Mutating a nanobody against an insect acylphosphatase

The target is an acylphosphatase from Endopterygota, a small enzyme that hydrolyses acyl phosphates. The site in question consists mainly of one helix and a neighbouring strand.

Target sequence: MSTKQIFSLDFEVFGKVQGVFFRKHTEKQAKLLGLRGWCMNTSQGTVRGQMEGALDKVNEMKFWLQSKGSPKSRIDKAVFSEMKEIPDYSFNAFTIKH

Starting nanobody: QVKLEESGGGSVQAGGSLRLSCAASGHTYSIYAMGWFRQVPGKEREGVARISSDDRYIWYADSVRDRFTISQDNAKNTVYLQMNSLKLEDTAIYYCTLDLERRGRPLIIERVWGQGTQVTVSS

Modelled complex:
């Protein structure tokens, strides 16, 4: 039985992030880090989502979202909710919402 | 008010090395990241490398991995970019960045940009 805590963080990423496979690369990175949640394009030209997982992995993903994205993307800024501990996962996987 | 001052740019032959420095002043945030972007005229800026203030997270663009090394001296609020094995395609204006976590709801990561320093790699 795991004693590790689960953390949740909402995010929104600004820049050249639509039409450049940013959501696909986000999904790939989240899966590599063992994170669950979702991301989607917004009508404002941003990508937003939610991630859940171990603290160190959520922090690593938070750093990644500000750094790389997809090959043709450009990250201008990111906005995050306050990180909060949750008792159980809310999601089974990390998925792209349409 | 936060200021970034880059130095260390210049001209070098392919295969050579340069070290860029950037000193940050005017902030008191404990959680931040510093990094480097570059821009070739007519192209969009691209990320080069980033490092978190606690040294736990370092990121490199694939095009520079194993050739460039980012490091920092937190006592001086200074980030460095050691650029080795320089190639013609590394020619660009290099910008220092400082990413600050601004408290609030939501938390906003505010990116501050330096003025840029030219790196020119010639054959």
């Amino acid at each position: 039985m795991s004693t590790k805590q689960i953390f949740s963080l909402d995010f929104e990423v600004f820049g050249k992030v639509q039409g450049v496979f940013f959501r696909k690369h986000t999904e790939k990175q989240a899966k590599l880090l063992g994170l669950r949640g979702w991301c989607m394009n917004t009508s404002q030209g941003t990508v937003r989502g939610q991630m859940e997982g171990a603290l160190d992995k959520v922090n690593e993903m938070k750093f990644w979202l500000q750094s790389k994205g997809s090959p043709k993307s450009r990250i201008d800024k990111a906005v995050f909710s306050e990180m909060k501990e949750i008792p159980d996962y809310s999601f089974n996987a990390f998925t792209i919402k349409h | 008010q936060v200021k970034l001052e880059e130095s260390g740019g210049g001209s070098v032959q392919a295969g050579g090395s340069l070290r860029l420095s950037c000193a940050a002043s005017g902030h008191t945030y404990s959680i931040y990241a510093m990094g480097w972007f570059r821009q070739v005229p007519g192209k969009e800026r691209e990320g080069v490398a980033r490092i978190s203030s606690d040294d736990r997270y370092i990121w490199y663009a694939d095009s520079v991995r194993d050739r460039f090394t980012i490091s920092q001296d937190n006592a001086k609020n200074t980030v460095y970019l050691q650029m080795n094995s320089l190639k013609l395609e590394d020619t660009a204006i290099y910008y220092c960045t400082l990413d600050l976590e601004r408290r609030g709801r939501p938390l906003i990561i505010e990116r501050v940009w330096g003025q840029g320093t030219q790196v020119t790699v010639s054959s």

Numbering runs sequentially along each chain, without an antibody scheme. At the start, the binder's CDR2 lies against the target helix around F63, CDR3 pairs with the target strand at A78 and F80, and framework residue E44 forms salt bridges to target K16 and R74. All structures and binding outcomes here are computed, and none has been checked by experiment. Each mutant is compared with the parent sequence, meaning the best design so far.

1. R56Y and Y57R change CDR2, where R56 grazes target D56, while Y57 hydrogen-bonds to the D56 backbone and rests on target N59, E60 and F63. This mutant is a far poorer predicted binder. The model finds no reliable pose for it, plausibly because arginine cannot replace the ring lying on the helix, though R56Y may contribute.

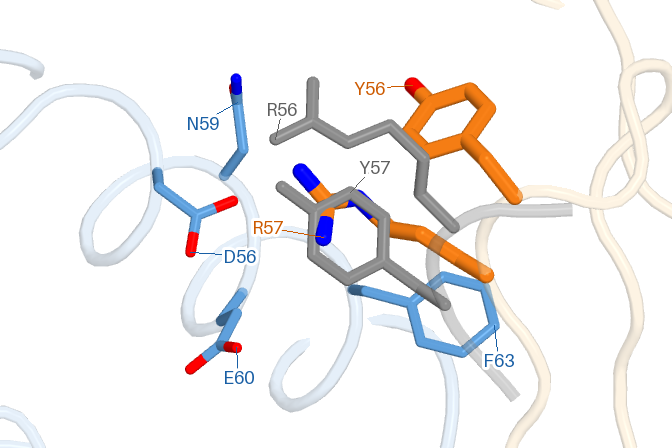
R56Y and Y57R beside target D56, N59, E60 and F63, with old side chains gray, new ones orange and target residues blue. Here and below, any dashes link polar atoms that lie close in one sampled model; a bond that most other predictions lack is treated as absent in the text.

2. L107I and I108V sit in CDR3. L107 makes a backbone hydrogen bond with target F80, and I108 touches target V79. The result is a better predicted binder and becomes the parent sequence. I107 keeps the bond and also leans on F80, and V108 touches target K77 as well as V79, although binder Y57 loses its hydrogen bond. Beta-branched residues favour extended backbones, so the Ile-Val pair may suit the strand pairing.

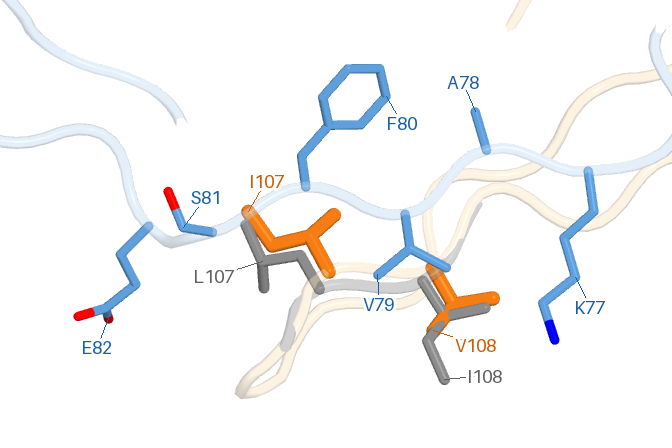
L107I and I108V along target residues K77 to E82.

3. S52V and Y57W enlarge two binder residues that touch target F63, with Y57 also covering N59 and E60. By the model, binding is far less likely. No dependable complex emerges, and crowding around F63 by either larger side chain is a reasonable guess.

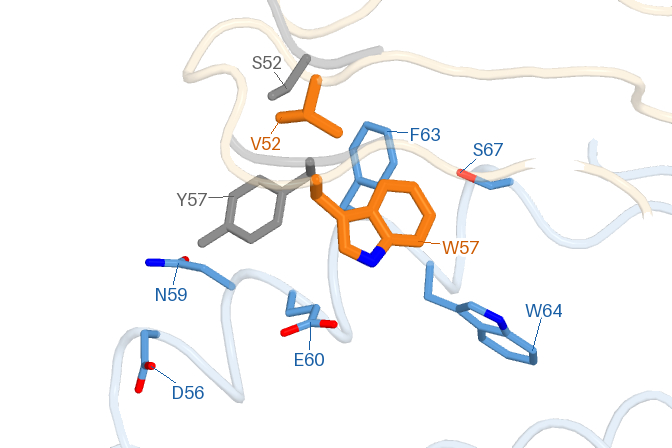
S52V and Y57W overlaid on the parent's pose, near target N59, E60, F63 and W64.

4. S52E and I58L replace the serine against target F63 and an isoleucine that only brushes the same ring. The pair makes a much poorer predicted binder, with no convincing placement. A charged glutamate pressed against a hydrophobic ring seems the likelier problem, but I58L is not tested separately.

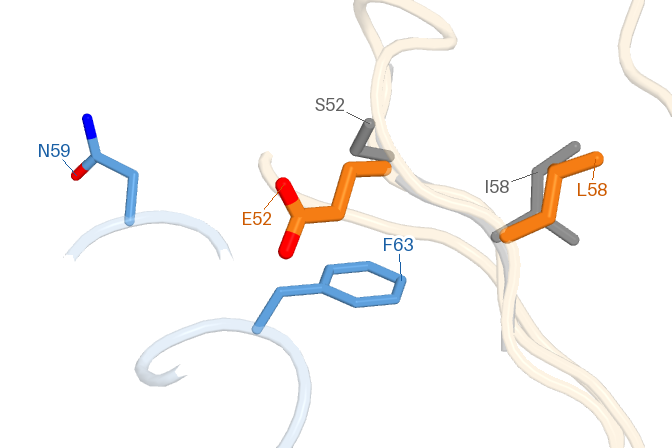
S52E and I58L overlaid on the parent's pose, near target N59 and F63.

5. Y57H and I109L involve both halves of the site. Y57 lies on the target helix, while I109 contacts target Q66, A78 and F80 and pairs with the A78 backbone. This mutant is far less likely to bind, according to the model, which cannot settle on a pose. Histidine offers a smaller, more polar ring and leucine lacks beta branching, so either could be responsible.

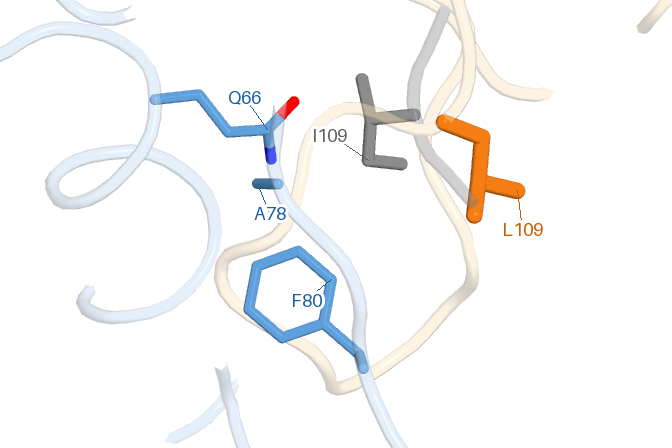
I109L overlaid on the parent's pose, with target Q66, A78 and F80.

6. I51Q and D99Y alter residues in glancing contact with target F63 and Q66, respectively. The outcome is a far poorer predicted binder without a trustworthy pose. Such light contacts do not explain it; perhaps these residues help support the nanobody's own loops.

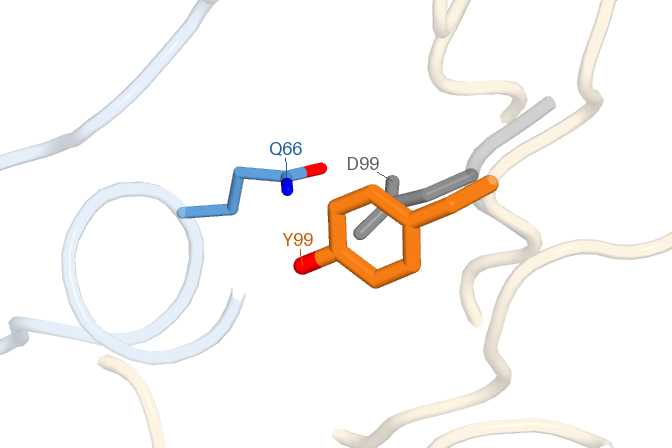
D99Y overlaid on the parent's pose, next to target Q66.

7. S52Y and R111F introduce aromatic rings. S52 touches target F63, and R111 hydrogen-bonds to the backbone of target Q66 and I75. The model rates this mutant much less likely to bind and cannot place it reliably. Phenylalanine has no side-chain donors to replace arginine's, and tyrosine may be too large beside F63.

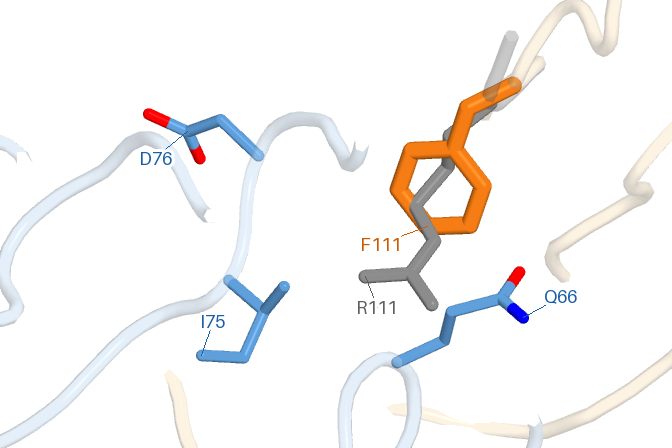
R111F overlaid on the parent's pose, with target Q66, I75 and D76.

8. D54S and P106Y replace an aspartate with no lasting target contact and a proline resting on target V79. This is a far better predicted binder, and both mutations carry forward. Y106 still touches V79, and S54 makes no steady contact. Elsewhere, binder Y32 now meets target F63 and Q66, and binder D99 hydrogen-bonds to Q66, while binder E44 and R50 give up some contacts. The gain may come from the nanobody settling differently on the helix, but neither mutation can be credited alone.

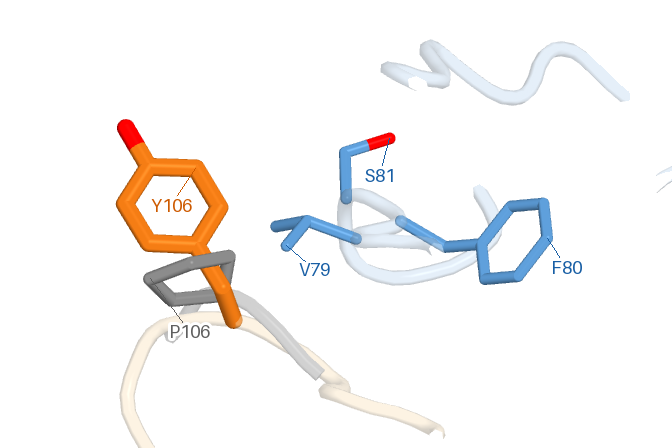
P106Y beside target V79, F80 and S81.

9. A33I and Y57Q both face the helix. A33 in CDR1 just reaches target F63, while Y57 covers N59, E60 and F63 and again bonds to the target D56 backbone. Binding becomes far less likely in the model. I33 contacts target F63 and Q66, and Q57 touches E60 and F63 and bonds to the N59 backbone. Binder E101 gains a salt bridge to target K62, but binder Y32 loses F63 and D99 loses Q66. Isoleucine may displace these neighbours, and glutamine may be too polar a cover for F63.

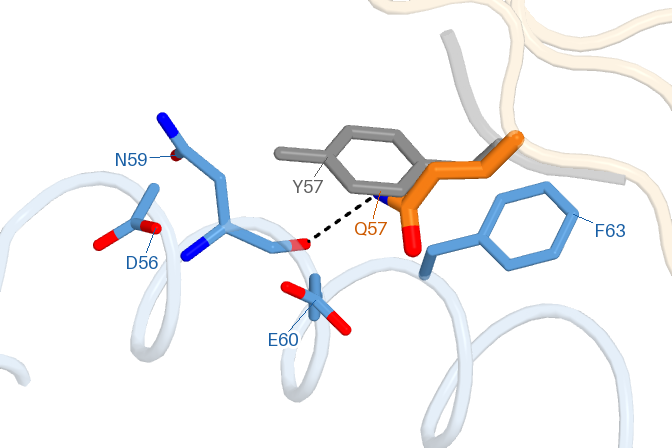
Y57Q beside target D56, N59, E60 and F63.

10. Y29E and R56K change binder residues that have no persistent contact with the target. Predicted binding is about the same, so the parent sequence stays. Neither new side chain engages the target, which probably explains the tolerance.

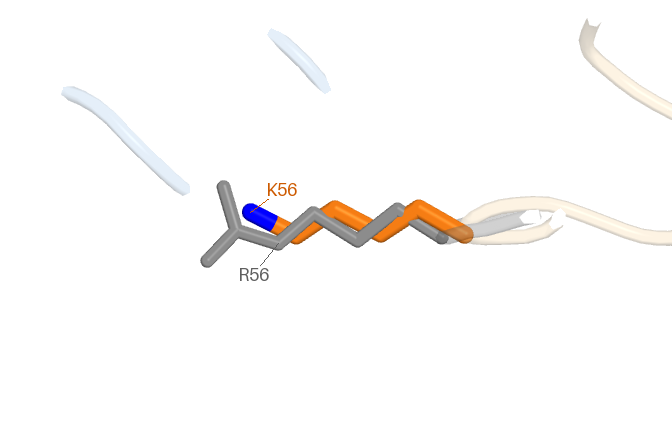
R56K, with no target residue close enough to draw.

11. Y32M and V108T affect CDR1 and CDR3. Y32 lies against target F63 and Q66 and bonds to the F63 backbone, while V108 touches target K77 and V79. Together they give a much poorer predicted binder. M32 has no steady contact, T108 keeps only V79, and binder R111 loses a backbone bond with target D76. Weakening both the helix and strand contacts likely accounts for the drop.

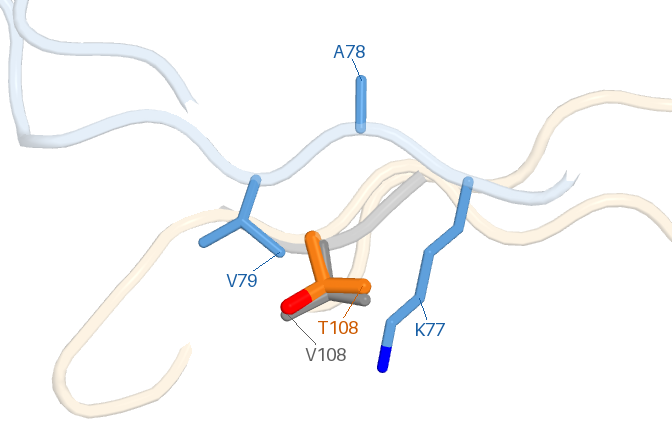
V108T beside target K77, A78 and V79.

12. S52T and I107T put threonine in place of the serine touching target F63 and the isoleucine paired with the target F80 backbone. By the model, this mutant is far less likely to bind. Both contacts survive, while binder Y32 loses target Q66 and binder Y106 gains target S81. These small shifts hardly explain so large a drop, though position 52 may lack room for a methyl group, or 107 may need a nonpolar side chain.

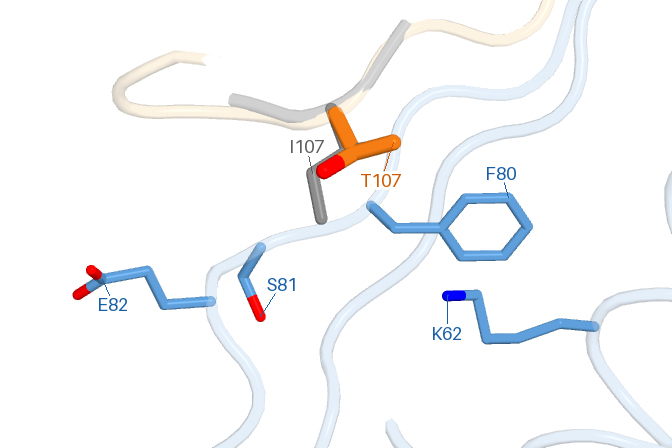
I107T near target K62, F80, S81 and E82.

13. I107L and V108I restore the starting residues where I107 pairs with target F80 and V108 touches target K77 and V79. The reversal is a poorer predicted binder. Those contacts all remain, and L107 even adds packing against F80. The result agrees with mutant 2 and may reflect backbone preference or fit, since no lost contact explains it.

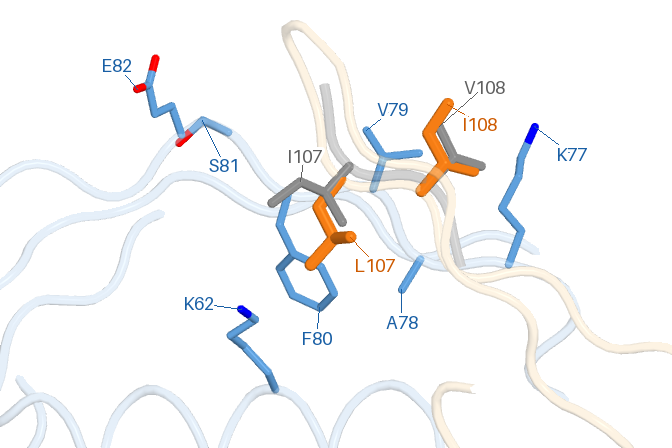
I107L and V108I near target K62 and residues K77 to E82.

14. R105Y and I107L change an arginine without steady target contact and the isoleucine bonded to the target F80 backbone. The model finds binding less likely. Y105 stays unengaged, L107 keeps the bond and leans on F80, and binder Y106 picks up target S81. Because mutant 13 shares I107L, leucine is the natural suspect, although it is never tested alone.

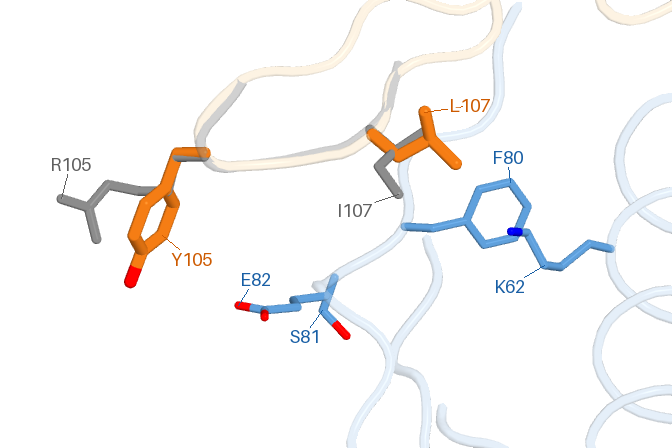
R105Y and I107L near target K62, F80, S81 and E82.

15. I109D and R111Y lie further along CDR3. I109 sits against target Q66 and F80 and pairs with A78, while R111 bonds to the backbone of target Q66, I75 and D76. A far poorer predicted binder results, with no credible pose. Aspartate would put a charge beside F80, and tyrosine probably cannot reproduce arginine's hydrogen bonds.

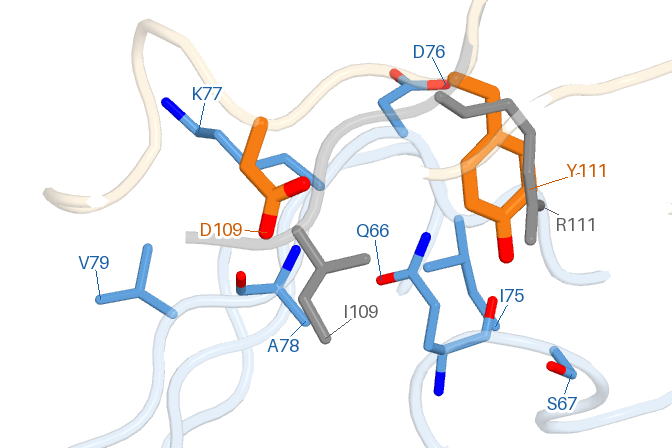
I109D and R111Y overlaid on the parent's pose, near target Q66, I75, D76 and A78.

16. Y57L and Y106T remove two tyrosines. Y57 covers target N59, E60 and F63 and bonds to the D56 backbone, and Y106 rests on target V79. The mutant is about as likely to bind, by the model, and is not carried forward. L57 retains E60 and F63, and T106 retains V79. Unless the two effects cancel, neither ring is essential, and a nonpolar surface at 57 may matter more than the hydrogen bond.

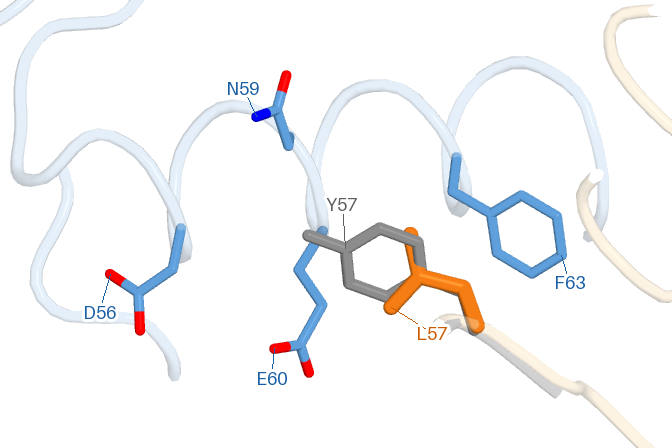
Y57L beside target D56, N59, E60 and F63.

17. R50N and Y57F shorten an arginine touching target F63 and S67, and remove the hydroxyl from the tyrosine that lies on the helix and bonds to target D56. This mutant is a far better predicted binder and becomes the parent sequence. N50 touches only S67, while F57 keeps target N59, E60 and F63. Binder A33 now meets F63, Y32 reaches target K62, and W59 hydrogen-bonds to S67, although R111 loses its bonds to target Q66 and I75. Removing the long, charged arginine may let the binder close around F63, but its effect cannot be separated from that of Y57F.

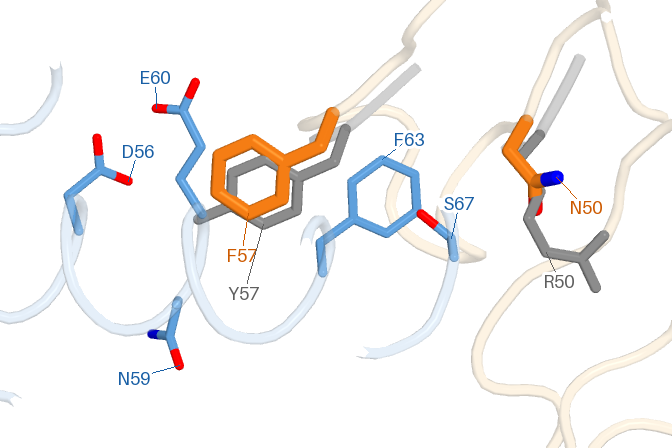
R50N and Y57F near target D56, N59, E60, F63 and S67.

The best design overall is mutant 17, a far better predicted binder than the start, with a confidently modelled interface. It carries R50N, D54S, Y57F, P106Y, L107I and I108V.

Final sequence: QVKLEESGGGSVQAGGSLRLSCAASGHTYSIYAMGWFRQVPGKEREGVANISSSDRFIWYADSVRDRFTISQDNAKNTVYLQMNSLKLEDTAIYYCTLDLERRGRYIVIERVWGQGTQVTVSS

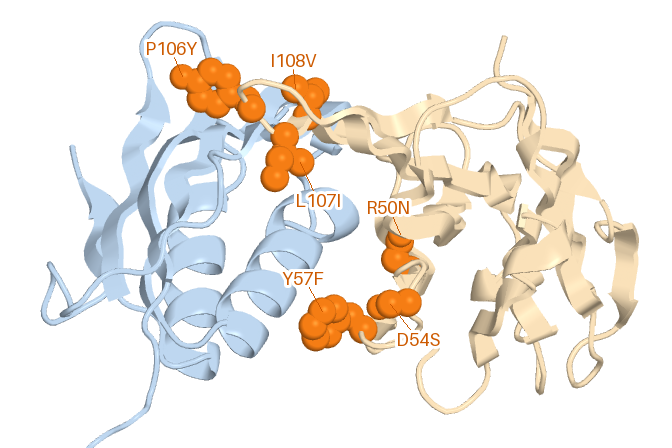
The final complex, with the target pale blue, the binder pale orange and side chains that differ from the start as orange spheres.

On the helix, the predictions favour surrounding target F63 with aromatic binder residues (Y32, F57 and W59) and small ones (A33 and S52). Position 57 appears to want a mostly nonpolar side chain of moderate size. In the best model, a short, neutral N50 sits by target S67, binder D99 hydrogen-bonds to target Q66, and binder E44 keeps its salt bridge to target K16.

Along the strand, the predictions favour nonpolar, beta-branched residues at binder 107 to 109, followed by arginine at 111, with backbone pairing to target F80, A78 and D76. Binder positions 29, 56 and 106 look more permissive. The changes to avoid are added bulk at 33 or 52, loss of Y32, D99 or R111, strongly polar residues at 57, and leucine or polar residues within 107 to 109. Since every mutant carries two mutations, these preferences for single positions remain inferences.